Client: One tyrosine on this target, an M48 domain peptidase from Leptospira interrogans, hydrogen-bonds to both a side chain and the backbone of my 79-residue minibinder.

Target: MQRFFKFILFAGTLSIYFPINAQKNNTIDFDAELYAQIVRQSAYQYGTILKSRKVLKDHNHWKKPIDSAFRKLADSSGNPTFPIVYNLIQDNSFNAFAMAGGQFCINSGTLDILDQVIANSEPDVKDKLNFYRERYIAGVLSHELSHYYNKHTFNSVKKFYQLKGNPTGEVILENIKFSQDQEVDADQTGFQLLNKAGYGGEYMIRTLELMSDIDNQYKEYIAKKN

Starting binder: MLEDFNIVWNKKSTIKIIKILIEEIKKGATERELYIAIYRNGEIGDEGVFTIALAAKDESEDPEELIEILEEIIEELEE

Modelled complex:
Amino acid sequence: MQRFFKFILFAGTLSIYFPINAQKNNTIDFDAELYAQIVRQSAYQYGTILKSRKVLKDHNHWKKPIDSAFRKLADSSGNPTFPIVYNLIQDNSFNAFAMAGGQFCINSGTLDILDQVIANSEPDVKDKLNFYRERYIAGVLSHELSHYYNKHTFNSVKKFYQLKGNPTGEVILENIKFSQDQEVDADQTGFQLLNKAGYGGEYMIRTLELMSDIDNQYKEYIAKKN
Amino acid sequence: MLEDFNIVWNKKSTIKIIKILIEEIKKGATERELYIAIYRNGEIGDEGVFTIALAAKDESEDPEELIEILEEIIEELEE
């Protein structure tokens, strides 16, 4: 199964290092220290994006349905989880991603492609554009929110250190993948979030299937152009 | 600044953790210690407010600027 969220993990290299002496002492709350390092690196990567990319305040009036989707999904999570921080990035590629610290980026190309899908697939678009926009973006966001809420990055990095037996080594985020069980968990949690928020889980299925098809078509286009 | 971000807020939880962060900053807490304070005293998602404040801060390391940004966030939430 291809998931566009896996292709969009922007983090680059995440370097987590614990001094050997701290590990030997067992006096450090390992989970608190690991959390602090992961979230700090996430904040650094987020700041790099903000400095290096074109950030949009709004894109074709998408702000309202995106705000509504984040609000309803977060309210339905059972977590009192705010703030949700997101940025619209001027980029034509189909991409949206969450960072370990709860920061989200959504490419303008994602929004443009969702508009094309809505126009080609849904009835009464003139009267229901924001209704469809909210539901389609909610499908995109629910999977990423689920990875964030379920601490999948934190747990994967922690497991990596546990398997090494000596967590003084550098962790490279690109070498840390979500397990099959974590992807199933994110799908199940995302489906529940969508239903609790009142969107119906079929929009997650539709958006994941369409994004896989769109990603394959984009890869074919880029391959032919090169 | 804050107006350059798209933010969805929960007033109760966010104000509580911001006040804790301000007090820790006044005590000279490092950035690492502030994230640990969020882990121990906050709920999942509370780290986002600190990330916004850091992203909105100028390149200065002045702790008073960070406090001012955090206080501005409280003011927006209390409106």
């Amino acid at each position: 199964m291809q998931r566009f969220f896996k292709f969009i993990l922007f983090a680059g290299t995440l370097s987590i290092y614990f001094p050997i002496n701290a590990q030997k002492n067992n006096t450090i709350d390992f989970d608190a220290e690991l959390y602090a390092q992961i979230v700090r690196q996430s904040a650094y990567q987020y700041g790099t994006i903000l400095k290096s990319r074109k950030v949009l305040k709004d894109h074709n009036h998408w702000k309202k349905p995106i705000d509504s989707a984040f609000r309803k999904l977060a309210d339905s999570s059972g977590n009192p989880t705010f703030p949700i921080v997101y940025n619209l990035i001027q980029d034509n590629s189909f991409n949206a991603f969450a960072m370990a610290g709860g920061q989200f980026c959504i490419n303008s190309g994602t929004l443009d492609i969702l508009d094309q899908v809505i126009a080609n697939s849904e009835p009464d678009v003139k009267d229901k554009l924001n209704f469809y926009r909210e539901r389609y973006i909610a499908g995109v966001l629910s999977h990423e929110l689920s990875h964030y809420y379920n601490k999948h990055t934190f747990n994967s990095v922690k497991k990596f250190y546990q398997l090494k037996g000596n967590p003084t080594g550098e962790v490279i985020l690109e070498n840390i993948k979500f397990s099959q069980d974590q992807e199933v968990d994110a799908d199940q949690t995302g489906f529940q979030l969508l239903n609790k928020a009142g969107y119906g889980g079929e929009y997650m299925i539709r958006t994941l299937e369409l994004m896989s098809d769109i990603d394959n078509q984009y890869k074919e286009y880029i391959a032919k152009k090169n | 600044m804050l107006e350059d971000f798209n933010i969805v807020w929960n007033k109760k939880s966010t104000i509580k953790i911001i006040k804790i962060l301000i007090e820790e900053i006044k005590k000279g807490a490092t950035e690492r210690e502030l994230y640990i304070a969020i882990y121990r005293n906050g709920e999942i998602g509370d780290e986002g407010v600190f990330t916004i404040a850091l992203a909105a801060k100028d390149e200065s390391e002045d702790p008073e600027e960070l406090i001012e940004i955090l206080e501005e966030i409280i003011e927006e939430l209390e409106e």

Consultant: That is target Y148, which meets binder E47 and G45. Nearby, the binder's second helix lies against target residues 31 to 40, while its N-terminal loop pairs, backbone to backbone, with target I84 and Y86. All the structures and binding effects we discuss are computed, not measured.

Client: The first trial mutates the binder's N-terminal loop, N6->Y. What happens?

Consultant: It ranks lower than the start. Binder N6 hydrogen-bonds to target K63 and both pairs with and packs against target Y86. The tyrosine variant has no reliable predicted pose, so a poor fit for the ring is only an inference.

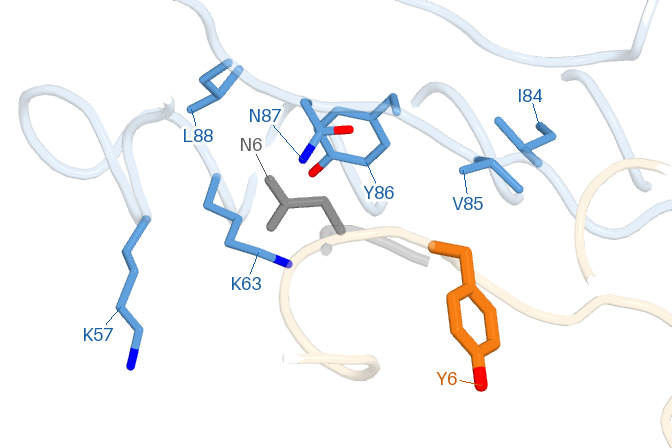
N6->Y near target K63 and Y86, with the old side chain gray, the new one orange and target residues blue. Here and below, any dashes link polar atoms that lie close in one sampled model; the description keeps to bonds found in a majority of the models.

Client: What about N6->G with W9->R, in the same loop?

Consultant: The pair ranks lower, and its placement is uncertain. Glycine removes the side chain that reaches target K63. Arginine puts a charge where binder W9 rests on target P83, close to the positive target R71. Either could be responsible.

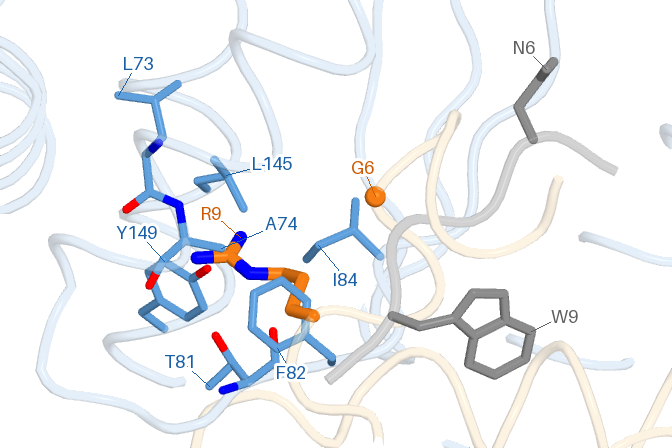
W9->R and N6->G laid onto the earlier pose, near target T81, F82 and I84.

Client: And W9->I with I36->M, in the second helix?

Consultant: Lower again. Originally, binder W9 makes a backbone hydrogen bond to target R71, and binder I36 touches target A32. Both replacements stay hydrophobic, but without a dependable pose I cannot say what becomes of those contacts.

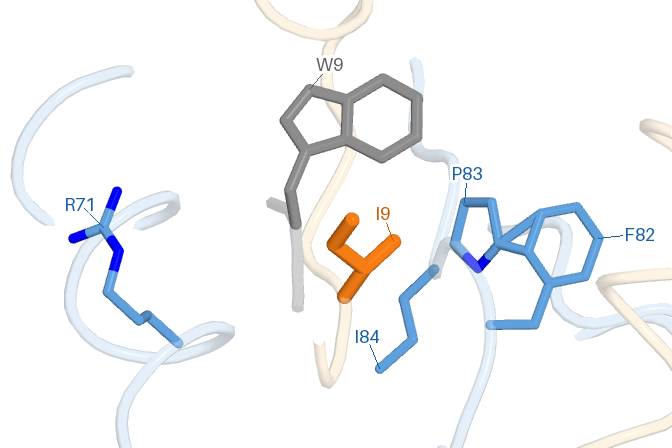
W9->I beside target R71 and P83.

Client: How does N6->W fare with T14->W, in the first helix?

Consultant: This variant ranks below the start, with no settled pose. Large rings replace binder N6 and T14, which only grazes target F82 and P83. Crowding is plausible at either position.

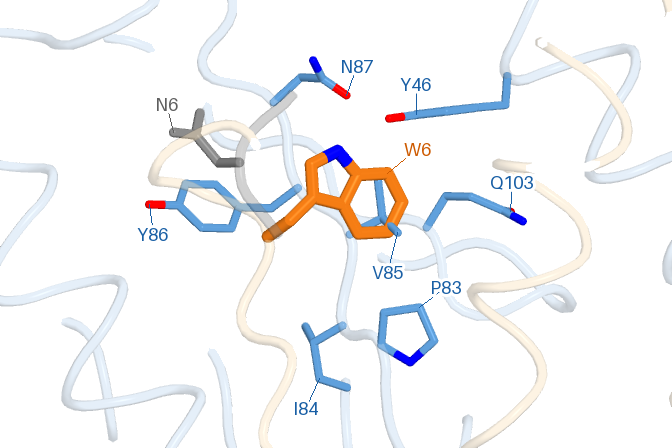
N6->W laid onto the earlier pose, near target V85, Y86 and N87.

Client: What does D4->F do, near the N-terminus?

Consultant: It ranks about level. Binder D4 hardly reaches the target, whereas F4 makes a backbone hydrogen bond to target N87, which needs no ring. Elsewhere some packing appears, but the N6 bond to target K63 and binder R40's salt bridge to target D29 disappear.

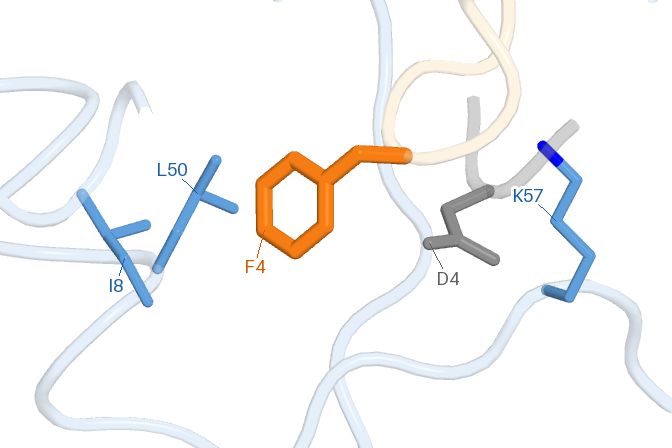
D4->F with target I8, L50 and K57.

Client: And E43->L, in the loop after the second helix?

Consultant: The rank barely moves. Binder E43 leans on target P80, while leucine finds no lasting contact, so that packing looks dispensable here.

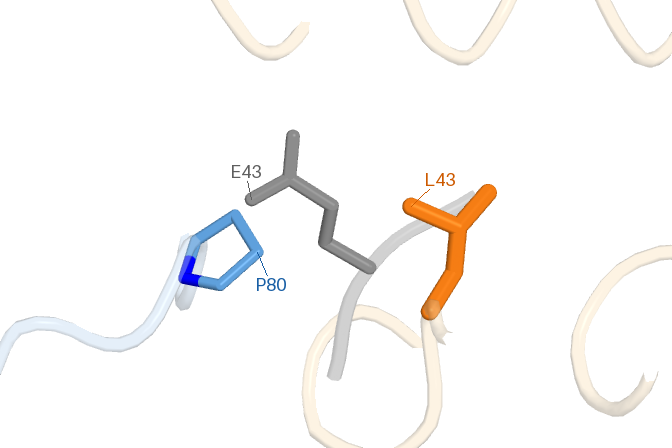
E43->L beside target P80.

Client: Suppose N6->L comes with G45->K?

Consultant: That ranks lower and cannot be placed with confidence. Leucine lacks the amide that bonds to target K63. Binder G45, in a loop, bonds through its backbone to target Y148, and lysine may not suit that close approach. The two effects cannot be separated.

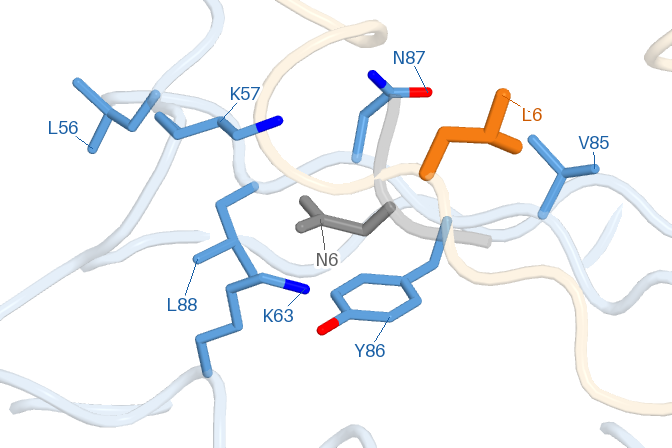
N6->L laid onto the earlier pose, near target K63 and Y86.

Client: What about Y39->W, in the second helix?

Consultant: It roughly ties with the start. Tryptophan covers target D31, A32 and Y35 just as the binder's tyrosine does, so this patch seems to accept either ring.

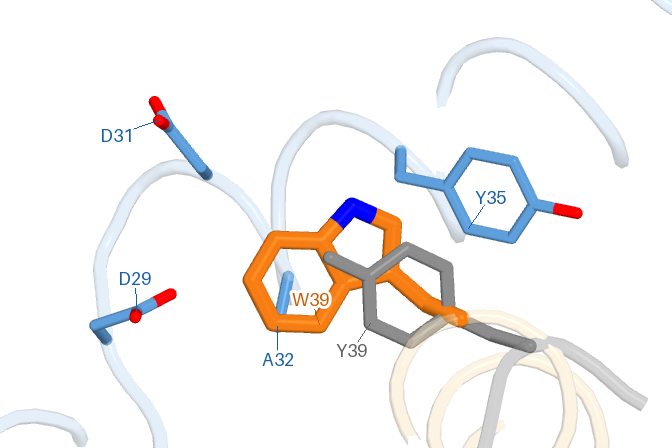
Y39->W against target D31, A32 and Y35.

Client: And the loop mutations V8->M and E43->V together?

Consultant: Their rank is essentially unchanged. Binder M8 keeps valine's packing on target F70 and R71 and its backbone bond to target I84, adding packing on target D67 and I84 but leaving F82. Binder V43 loses target P80. The contacts are rearranged with no net gain.

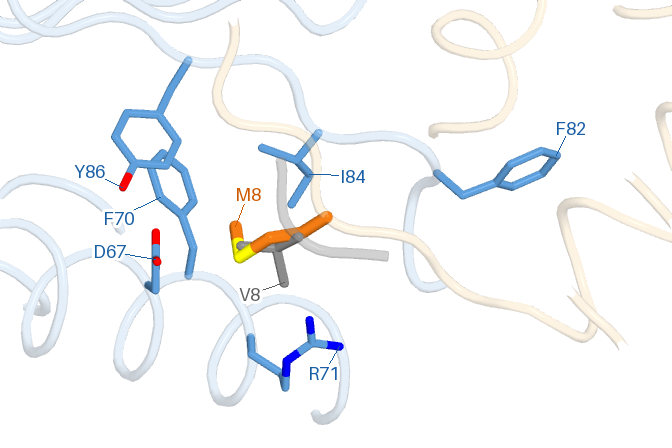
V8->M among target D67, F70, R71 and I84.

Client: How does N10->F do, in the N-terminal loop?

Consultant: It also ranks about the same. Binder N10 touches only target F82, and the ring adds target R71, A74 and I84. Losing binder R40's salt bridge and I44's contact with target N79 may offset that extra packing.

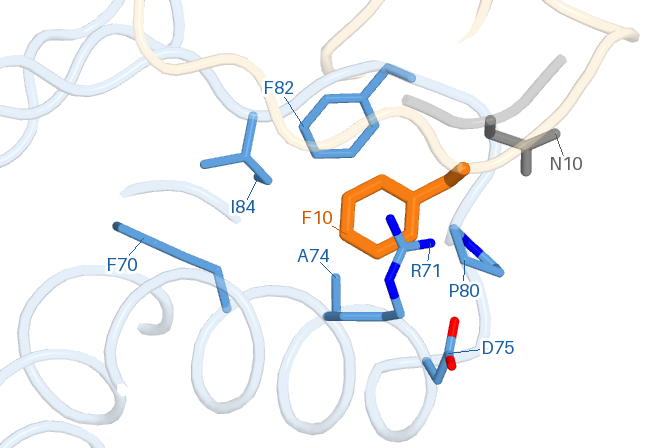
N10->F among target R71, A74, F82 and I84.

Client: What of E3->Y, near the N-terminus?

Consultant: It ranks lower, with no trustworthy pose. Binder E3 only brushes target K57. The negative charge might help there, but so faint a contact does not explain the drop.

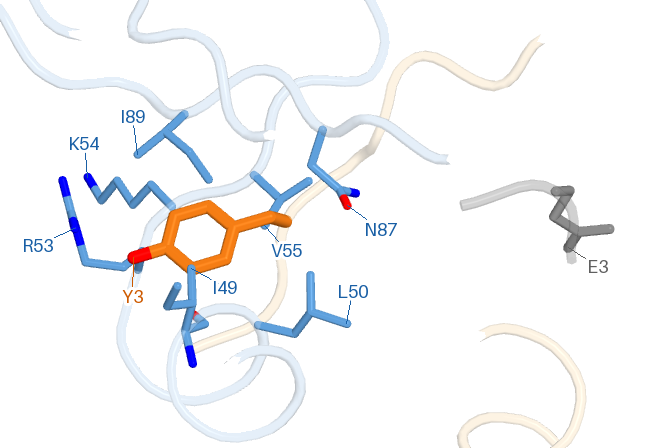
E3->Y laid onto the earlier pose, near target R53, K54 and V55.

Client: And Y35->A in the second helix, with D46->A in the third?

Consultant: This ranks far higher and becomes the best design so far, so both mutations carry forward. Binder Y35 spans target A36, V39 and R40, while alanine touches only A36. Binder A46 packs against target F82, which aspartate scarcely reaches. Binder E31 also gains a hydrogen bond to target Y44, though N6 loses its bond to target K63. Less bulk may let the helices sit closer, and a methyl group should suit a phenyl ring better than a charge does. Neither mutation can be credited alone.

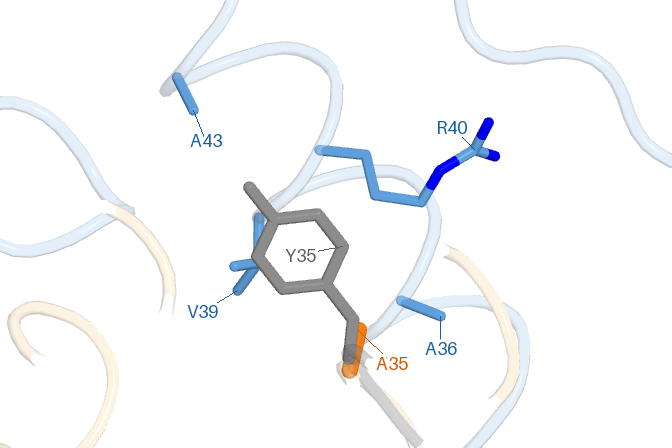
Y35->A facing target A36, V39 and R40.

Client: On that design, what do S13->Y, in the first helix, and E43->L do?

Consultant: They rank lower than the best design so far. Binder S13 sits against target F82, but tyrosine contacts target P80 instead. Binder E43 now touches both, and leucine only skims P80. Giving up these F82 contacts may be the cost, although binder V8 regains one.

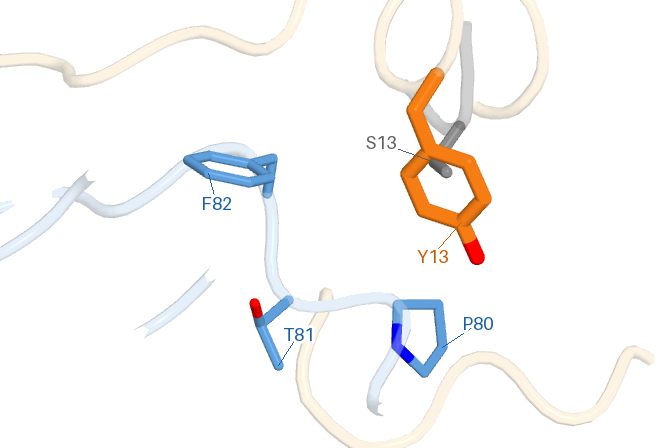
S13->Y near target P80, T81 and F82.

Client: What about W9->Y with E47->Y, in the third helix?

Consultant: The design ranks far lower. Its pose shifts, and binder Y9 keeps target P83 but loses the backbone bond to target R71. Binder Y47 still touches target V39 and G101 but lacks glutamate's hydrogen bonds to target Y35 and Y148. Either loss could contribute.

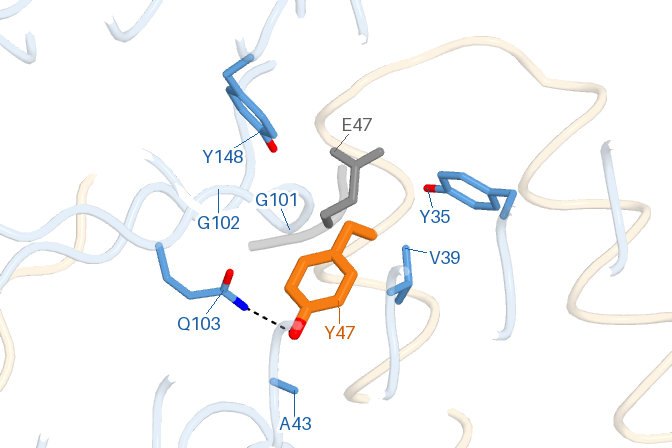
E47->Y among target Y35, V39, G101 and Y148.

Client: And N10->S with T14->F?

Consultant: Together they rank lower. Binder N10 now hydrogen-bonds to target T81 and packs on T81 and F82, while the shorter serine keeps only the T81 packing. Binder F14 touches target P83 as threonine does, so its bulk brings no new partner.

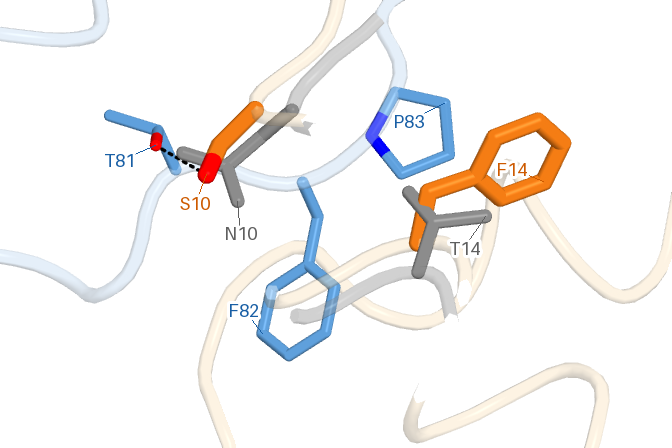
N10->S and T14->F beside target T81, F82 and P83.

Client: What does E47->I do by itself?

Consultant: It ranks far below the best design so far. Isoleucine still packs against target Y35, V39 and G101, but cannot hydrogen-bond to target Y35 or Y148. Both replacements of binder E47 lose those bonds, which suggests that the two hydroxyls need a well-placed acceptor such as a carboxylate.

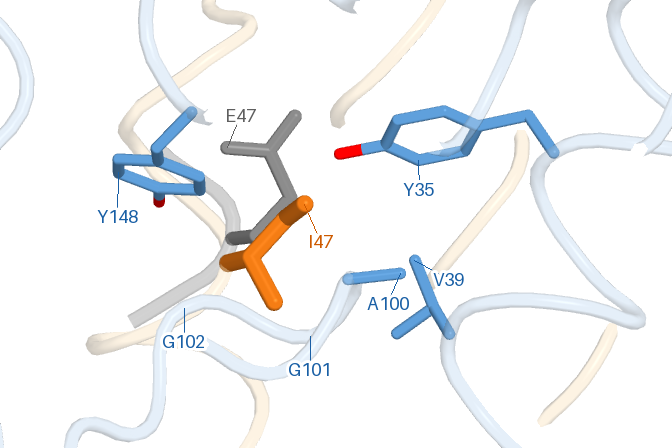
E47->I among target Y35, V39 and Y148.

Client: And W9->M?

Consultant: That ranks higher and carries forward into a new best design so far. Methionine keeps tryptophan's backbone bond to target R71 and its packing on target P83. The pose shifts: binder N6 gains a hydrogen bond to the backbone of target Y86, and binder N10 pairs backbones with target T81, while binder D4 and F5 lose some contacts. A slimmer, flexible side chain may let the loop settle better.

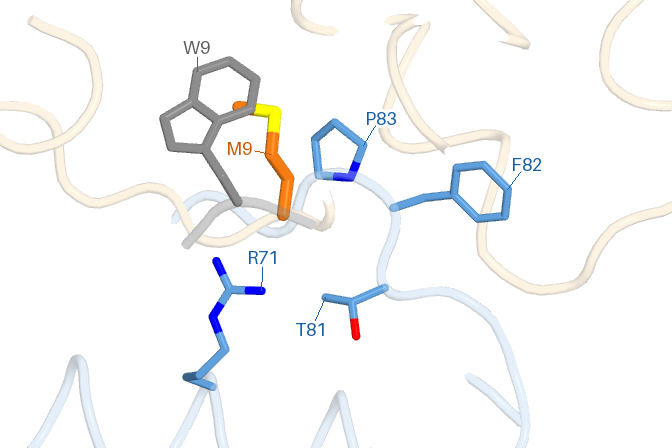
W9->M beside target R71 and P83.

Client: How does A46->M fare, in the third helix?

Consultant: It ranks far lower. Binder A46 rests on target F82, but methionine meets target P80 instead. Binder S13 also loses F82, and binder N10 loses target T81. The longer side chain probably pushes this region out of place.

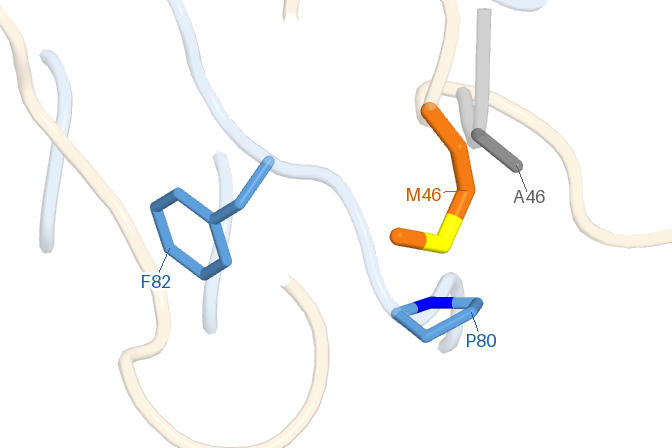
A46->M near target P80 and F82.

Client: Which design is best overall?

Consultant: The one carrying Y35->A, D46->A and W9->M, which ranks far higher than the start and has a confidently predicted interface.

Final binder: MLEDFNIVMNKKSTIKIIKILIEEIKKGATERELAIAIYRNGEIGAEGVFTIALAAKDESEDPEELIEILEEIIEELEE

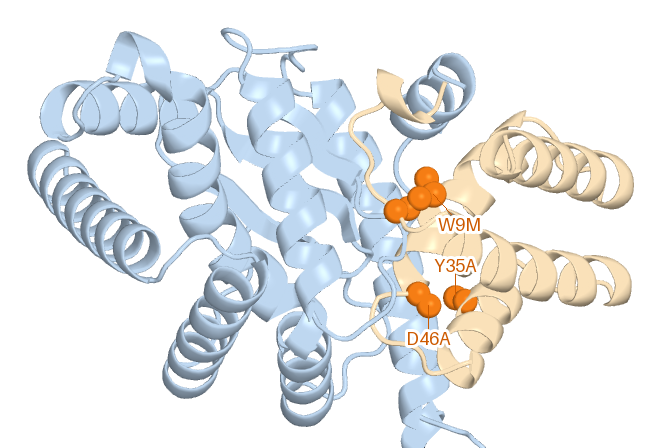
The final complex, with the target pale blue, the binder pale orange and side chains that differ from the start as orange spheres.

Client: So what does this target want from a binder?

Consultant: The predictions favor glutamate at binder position 47, bonding to target Y35 and Y148 and, in the final model, forming a salt bridge with target K151. They favor a loop whose backbone pairs with target T81, I84 and Y86, with asparagine at binder position 6 and methionine over tryptophan at 9. Alanines at binder positions 35 and 46, facing target A36 and F82, are favored as a pair. On the starting design, positions 4, 8, 10, 39 and 43 accept the hydrophobic replacements tried, without gain.

The predictions argue against trading binder E47's hydrogen bonds for hydrophobic packing, against a long side chain at 46, and against tyrosine at 3 or 6. Every variant that replaces binder N6 ranks lower, though only N6->Y isolates that position.